Scientist: The target is a DUF960 domain-containing protein from Lactobacillaceae.

Target sequence: MFQATDKRFATIAVASQLPDALIDALWLIIDHDLQGVFPLKNLLQFSIAANDQNNVQISFDSETTGDQIAIDTQAAYHTSYPETVLAYDDGHSQTILLPSDVDQD

Starting nanobody: QVQLQESGGGLVQAGESLRLSCAASGGTSSLIIMGWFRQAPGKEREFVASIFRAVGPTYAMDFVKGRFTISRDNSKNTLYLQMNSLKPEDTAVYYCAATRGFPNAEDPEGYDYWGQGTQVTVSS

In silico complex, binder last:
């Protein structure tokens, strides 16, 4: 799952709440920090938080191994950023989305 | 509960077109993937096409590429399969399927809700 592809998308909710740099960072983390290190399933969950320098830290929790990794970025943290971001690979396309994209009814 | 009901099947000649419909009810806005599967006599169910939410990425298998188009109309809670240039090997019962989960789109076990099926028969 999550092999690099040109069929990568973000929902409108993601594009409206995260800067492009963080969207790109999520894909780089998948490609360079997760791929080949963890067995990746169809759905990945990331956490967005502030680090000690008030920059964005992106965390991934592997359900398969129980391990967690955290990656610091150079992007300034804003409290408006979503706390949770998901990535879904349906076997053909990969999409970054928010929990609100699937929980709102 | 989500309920799915297919319609639009029938008997047609090779080269003709059909449009299948799948009427959905019971909390359909939370569905992540909807798709079409088909099953010919004596064969396993076979993935045809899927759509992510109403306007997300679509995917169709190579054996129908360029002939079948999947779409979804949220205002009518209806999933469509437009089937053009039909061939006798397209003869099957066509099933609409959906889930709130995050499956591999081709895996029928990843879908929670299924319609009853509609027969499509293509004569030569």
């Amino acid at each position: 799952m999550f092999q690099a592809t040109d069929k990568r998308f973000a929902t409108i909710a993601v594009a409206s709440q995260l800067p492009d740099a963080l969207i790109d960072a999520l894909w780089l983390i998948i490609d360079h920090d997760l791929q080949g290190v963890f067995p990746l399933k169809n759905l990945l969950q990331f956490s967005i938080a502030a680090n000690d320098q008030n920059n964005v830290q992106i965390s991934f929790d592997s359900e398969t191994t129980g391990d967690q990794i955290a990656i610091d970025t150079q992007a300034a943290y804003h409290t408006s950023y979503p706390e949770t971001v998901l990535a879904y690979d349906d076997g053909h396309s990969q999409t970054i989305l928010l929990p609100s994209d699937v929980d709102q009814d | 509960q989500v309920q799915l009901q297919e319609s639009g099947g029938g008997l047609v000649q090779a080269g003709e077109s059909l449009r299948l419909s799948c009427a959905a009810s019971g909390g359909t806005s939370s569905l992540i993937i909807m798709g079409w599967f088909r099953q010919a006599p004596g064969k396993e169910r076979e993935f045809v096409a899927s759509i992510f939410r109403a306007v997300g990425p679509t995917y169709a298998m190579d054996f129908v590429k360029g002939r079948f188009t999947i779409s979804r109309d949220n205002s009518k809670n209806t999933l469509y399969l437009q089937m053009n240039s039909l061939k006798p090997e397209d003869t099957a019962v066509y099933y609409c399927a959906a889930t709130r989960g995050f499956p591999n789109a081709e895996d029928p076990e990843g879908y929670d809700y299924w319609g009853q099926g509609t027969q499509v028969t293509v004569s030569s």

Colleague: All the structures and outcomes we discuss are computed predictions, not measurements, and real binding may differ.

Scientist: Numbering each chain sequentially, what does R53Y in the binder's CDR2 do?

Colleague: Predicted binding is about the same. Arg53 only grazes the target's Val102, and tyrosine finds no lasting partner. Elsewhere, the binder's Phe47 and Phe63 replace its Tyr59 against target His92, and its Ser29 meets target Gln104. These exchanges bring no net gain, so the starting design remains the parent.

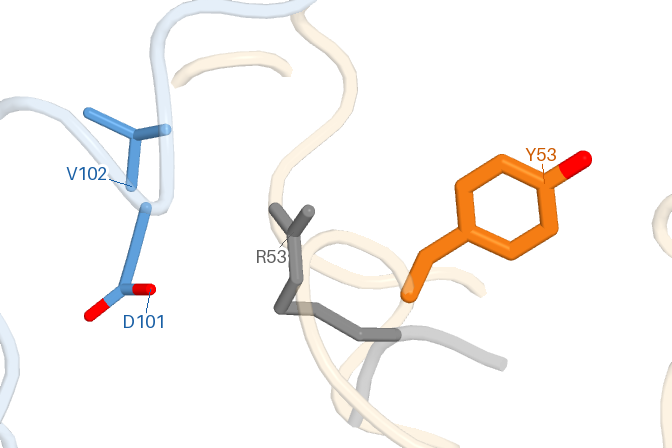
R53Y near target Asp101 and Val102, with the old side chain gray, the new one orange and target residues blue. Here and below, any dashes link polar atoms that lie close in one sampled model; the text goes by what most predictions agree on, which may be fewer bonds.

Scientist: What about S29P in CDR1, V55A in CDR2 and N104S in CDR3 together?

Colleague: They are predicted to improve binding, and this variant becomes the parent. Asn104 only skims the target's Asn42, Asp90 and Gly91, whereas the shorter serine hydrogen-bonds to Asn42. Pro29 gives up a hydrogen bond to target Asp105, and position 55 has no stable contact either way. The new bond may help, but the three effects can't be separated.

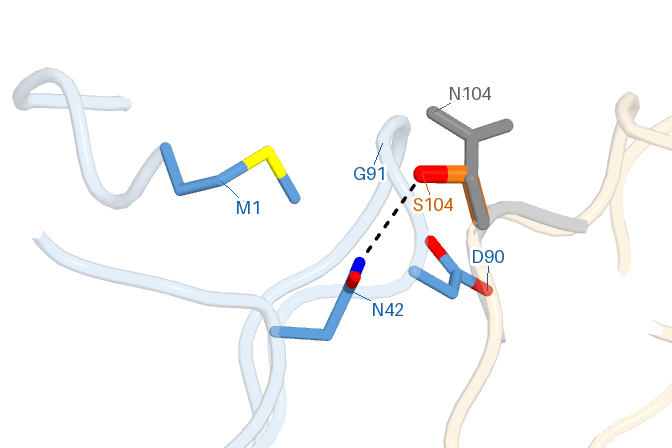
N104S beside target Met1, Asn42, Asp90 and Gly91.

Scientist: How does P103L in CDR3 fare on that parent?

Colleague: Predicted binding is far weaker. Pro103 makes a backbone hydrogen bond to the target's Tyr88, on a strand. With leucine, the binder has no reliable placement, so there are no new contacts to interpret. The longer side chain may fit poorly here.

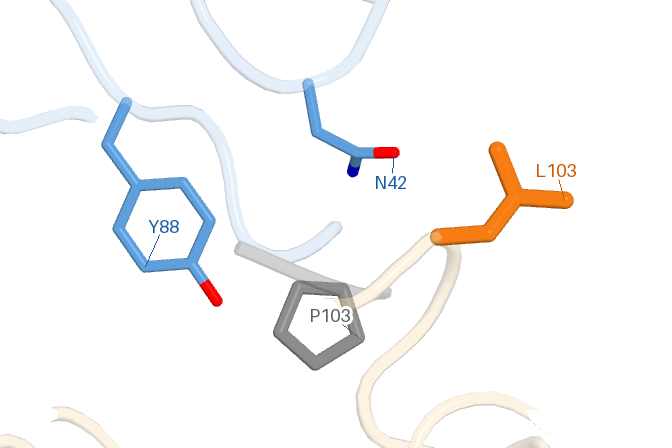
P103L laid onto the parent's pose, with target Asn42 and Tyr88.

Scientist: And R53Q in CDR2 with S104P and E106G in CDR3?

Colleague: That combination is predicted to impair binding severely. In the parent, Arg53 forms a salt bridge with target Asp103, Ser104 bonds to target Asn42, and Glu106 hydrogen-bonds to and rests against target His92. The variant removes all those side chains, and its position on the target becomes uncertain. No single substitution can take the blame.

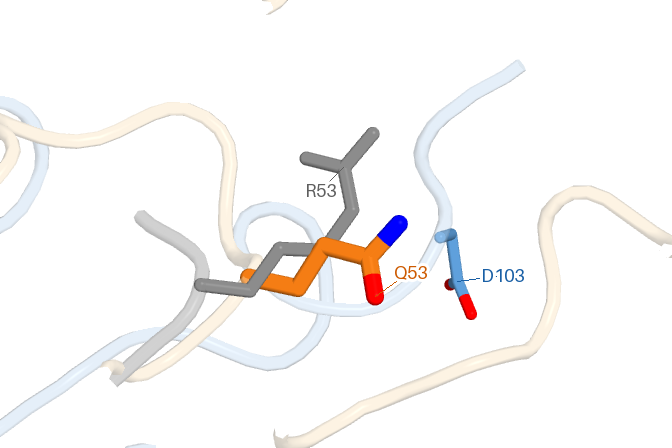
R53Q with target Asp103.

Scientist: What happens with E106Y alone?

Colleague: It is predicted to diminish binding. Tyrosine lies against the target's Gly91 instead of engaging His92. The binder shifts, its Tyr59 meeting target Asp90 and its Pro57 leaving target Ser93. A bulky ring apparently can't replace the carboxylate as a partner for histidine.

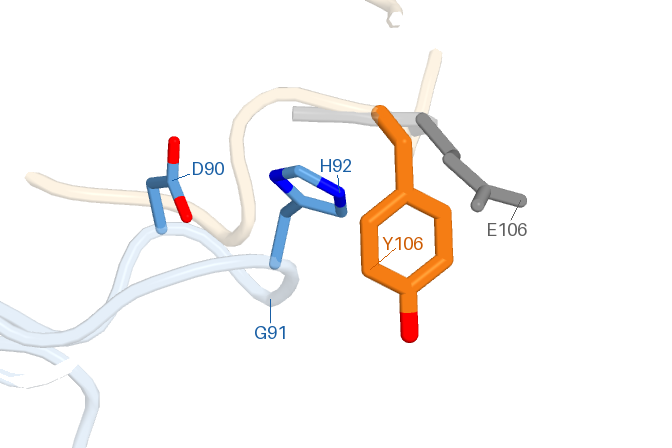
E106Y beside target Asp90, Gly91 and His92.

Scientist: What does F102L do in the same loop?

Colleague: Predicted binding is much weaker. Phe102 nestles against the target's Leu43 and Tyr88, both on strands, and the leucine variant has no dependable bound arrangement. Leucine is hydrophobic too, so I infer that this patch favors the size and flat face of the aromatic ring.

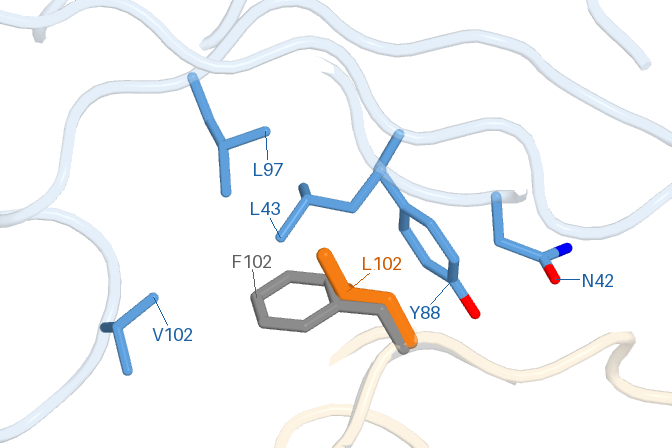
F102L laid onto the parent's pose, with target Asn42, Leu43, Tyr88, Leu97 and Val102.

Scientist: Suppose S30E in CDR1 comes with F102M and S104E.

Colleague: They are predicted to diminish binding sharply, and the binder moves on the target. Met102 still reaches the target's Leu43 and Tyr88, adding contact with its Val102 and a backbone hydrogen bond to its Asn42. Glu104 trades serine's hydrogen bond for contact with target Met1, while position 30 stays marginal. Losing the ring may matter, as may adding negative charge near an acidic surface.

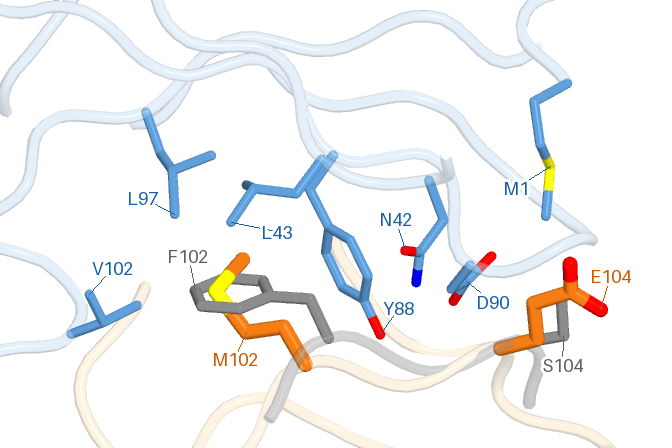
F102M and S104E among target residues including Met1, Asn42, Leu43 and Tyr88.

Scientist: How about E106N?

Colleague: Predicted binding is weaker. Asparagine loses glutamate's hydrogen bond and packing with target His92 and gains nothing steady in return. It is polar but shorter and uncharged, which suggests that reach, charge or both matter here.

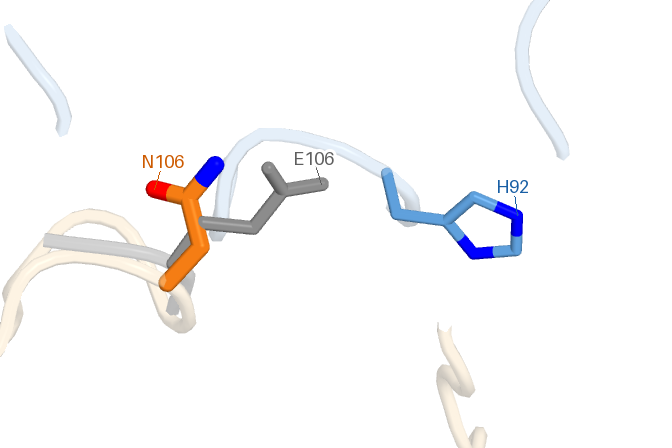
E106N with target His92.

Scientist: What comes of P57H in CDR2?

Colleague: It is predicted to boost binding, and it is carried into the parent. Proline contacts the target's Phe9 and Ser93, while histidine keeps only Phe9. An aromatic imidazole may suit that phenyl ring better, or removing proline may relax the backbone, but the contacts alone don't explain the gain.

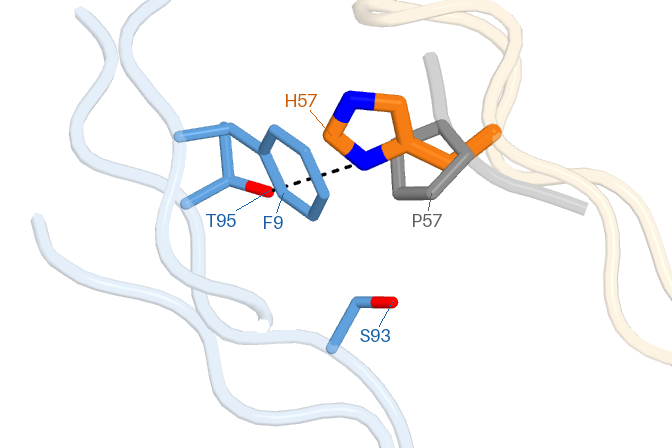
P57H near target Phe9, Ser93 and Thr95.

Scientist: And P29S and S30G in CDR1, together with S104R?

Colleague: Predicted binding is essentially unchanged, so the parent stays. Position 29 loosens its contact with target Asp105, and position 30 remains at the fringe. Arg104 lies against target Met1 instead of bonding to Asn42. Serine's hydrogen bond therefore seems dispensable, at least in this combination.

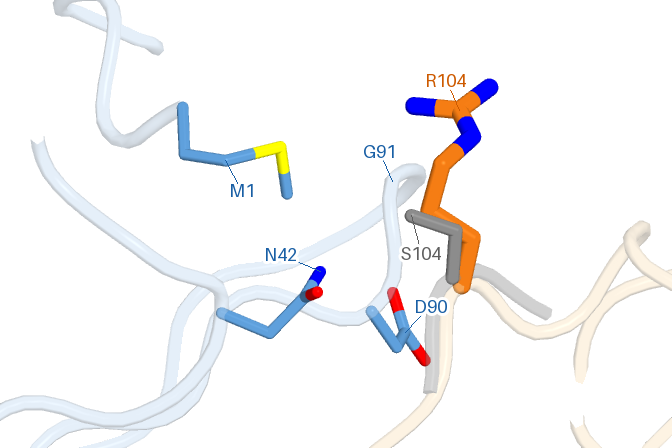
S104R beside target Met1, Asn42, Asp90 and Gly91.

Scientist: What about S30K, A55G and A105Y, one in each CDR?

Colleague: Together they are predicted to impair binding greatly. Lys30 gains contact with the target's Val102 and Asp103, and Gly55 loses a faint touch on its Thr95. Tyr105 keeps alanine's backbone bond and packing with target Asp90 but spreads onto Gly91 and His92, while the binder's Glu106 stops packing against that histidine. The large ring may crowd its neighbor, though this variant doesn't isolate that effect.

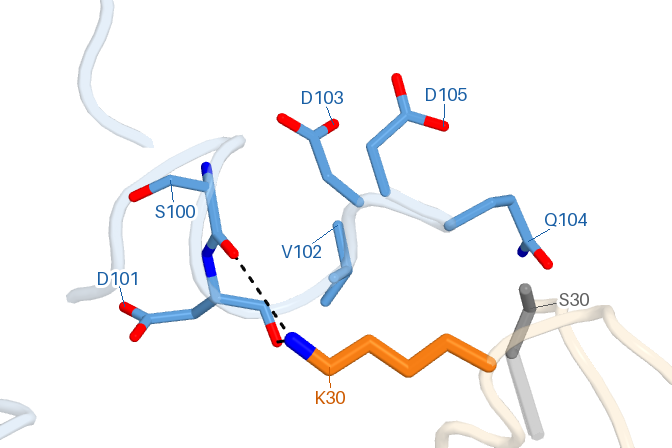
S30K alongside the target stretch from Ser100 to Asp105.

Scientist: How does A105V do by itself?

Colleague: Predicted binding is stronger, making this the new parent. Like alanine, valine sits against target Asp90 and shares a backbone-to-backbone hydrogen bond with it. The binder's Tyr59 also gains a hydrogen bond to target His92. A small branched side chain may fill the space better or steady the backbone against this target loop.

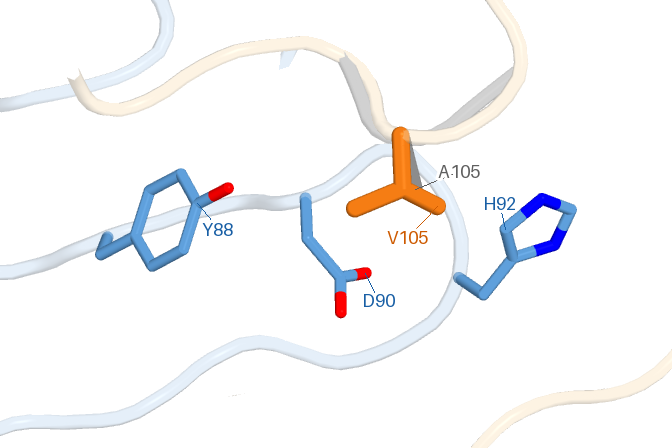
A105V with target Tyr88, Asp90 and His92.

Scientist: What if F52L in CDR2 is combined with F102L and V105I?

Colleague: Predicted binding becomes far weaker. Phe52 rests on the target's Tyr88 and Thr95, whereas leucine merely brushes Thr95. Leu102 keeps target Leu43 and Tyr88 but loses Val102, and its backbone bonds to target Asn42 as the binder's Ser104 lets go. Ile105 retains the contacts with target Asp90 and adds His92. F102L is a plausible cause given its effect alone, but the others may contribute.

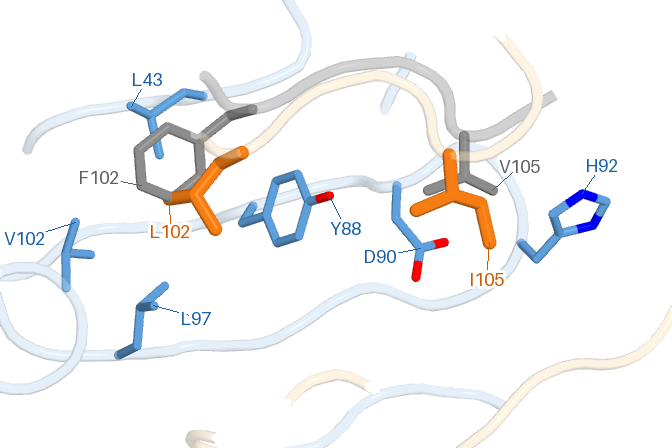
F102L and V105I among target residues including Leu43, Tyr88, Asp90 and His92.

Scientist: And E106G on its own?

Colleague: It is predicted to impair binding. Glycine has no side chain to hold target His92, so both the hydrogen bond and the packing disappear. Tyrosine, asparagine and glycine all lose this partner and all fare worse, which supports a role for the glutamate–histidine pairing.

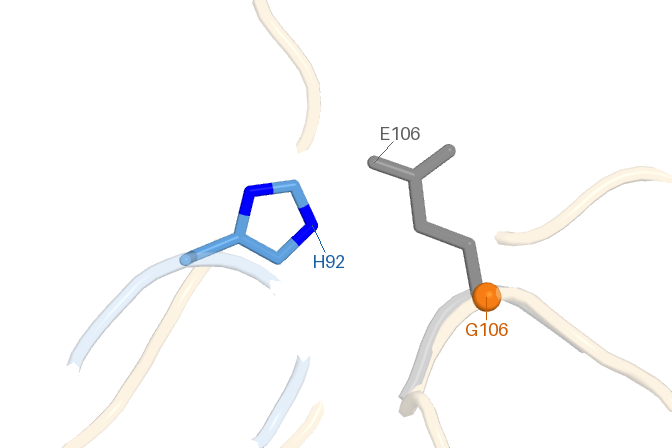
E106G with target His92.

Scientist: What is the effect of I32T in CDR1 with F102V and S104R?

Colleague: That variant is predicted to diminish binding substantially. Ile32 sits against the target's helical Val102, which the smaller, more polar threonine hardly reaches. Valine at binder position 102 keeps phenylalanine's partners and adds a backbone bond to target Asn42, while Arg104 again swaps Asn42 for target Met1. Thinner hydrophobic packing is a reasonable guess, since touching the same residues needn't mean covering them equally well.

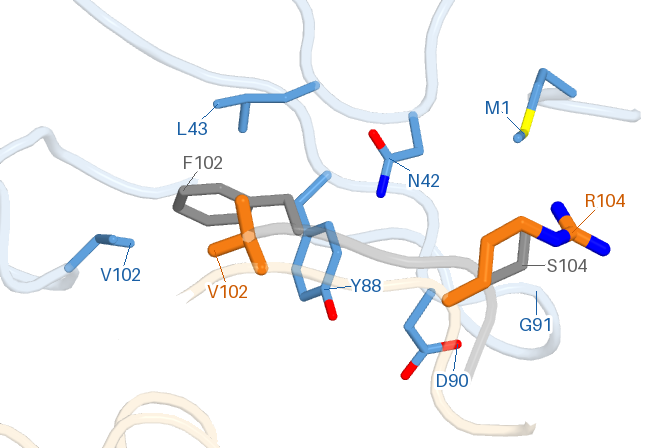
F102V and S104R among target residues including Met1, Asn42, Leu43, Tyr88 and Val102.

Scientist: How does P103V compare with the parent?

Colleague: Predicted binding is about level, and the substitution isn't kept. Valine preserves the backbone hydrogen bond to target Tyr88, so proline's ring appears unnecessary for it. The contrast with leucine may reflect valine's compactness, although the two variants have different parents.

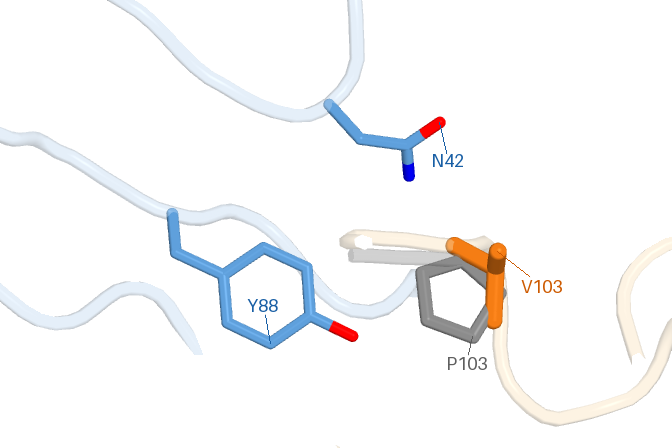
P103V beside target Asn42 and Tyr88.

Scientist: Which design is best overall?

Colleague: The one carrying S29P, V55A, P57H, N104S and A105V. Its predicted binding is far stronger than the starting nanobody's, and its interface is modelled with confidence.

Final sequence: QVQLQESGGGLVQAGESLRLSCAASGGTPSLIIMGWFRQAPGKEREFVASIFRAAGHTYAMDFVKGRFTISRDNSKNTLYLQMNSLKPEDTAVYYCAATRGFPSVEDPEGYDYWGQGTQVTVSS

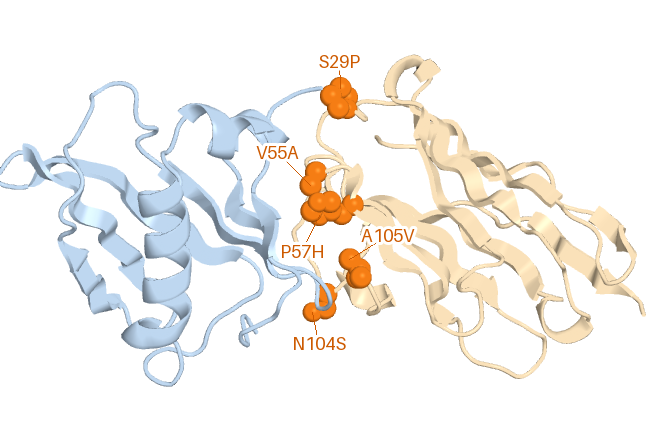
The whole final complex, with the target pale blue, the binder pale orange and side chains that differ from the start as orange spheres.

Scientist: So what does this target want from a binder?

Colleague: The predictions favor a CDR3 with aromatic Phe102 against the target's Leu43, Tyr88 and Val102, and Glu106 reaching its His92. Between them, they favor compact residues whose backbones bond to the target: proline or valine at 103 for Tyr88, and valine at 105 for Asp90. Ser104 offers a bond to target Asn42, though that position seems more flexible.

Around this core, the predictions prefer histidine to proline at 57, beside target Phe9. The best design also keeps hydrophobic Ile32 against target Val102, Ile33 and Phe52 against target Tyr88, Tyr59 bonded to target His92, and Arg53 paired with target Asp105. Their separate contributions are less certain.

The predictions argue against leucine at 102 or 103 and against replacing Glu106. Methionine or valine at 102, and side chains larger than valine at 105, also look unfavorable, but appear only alongside other substitutions. Extra contacts alone don't ensure stronger predicted binding, especially when Phe102 or Glu106 is disturbed.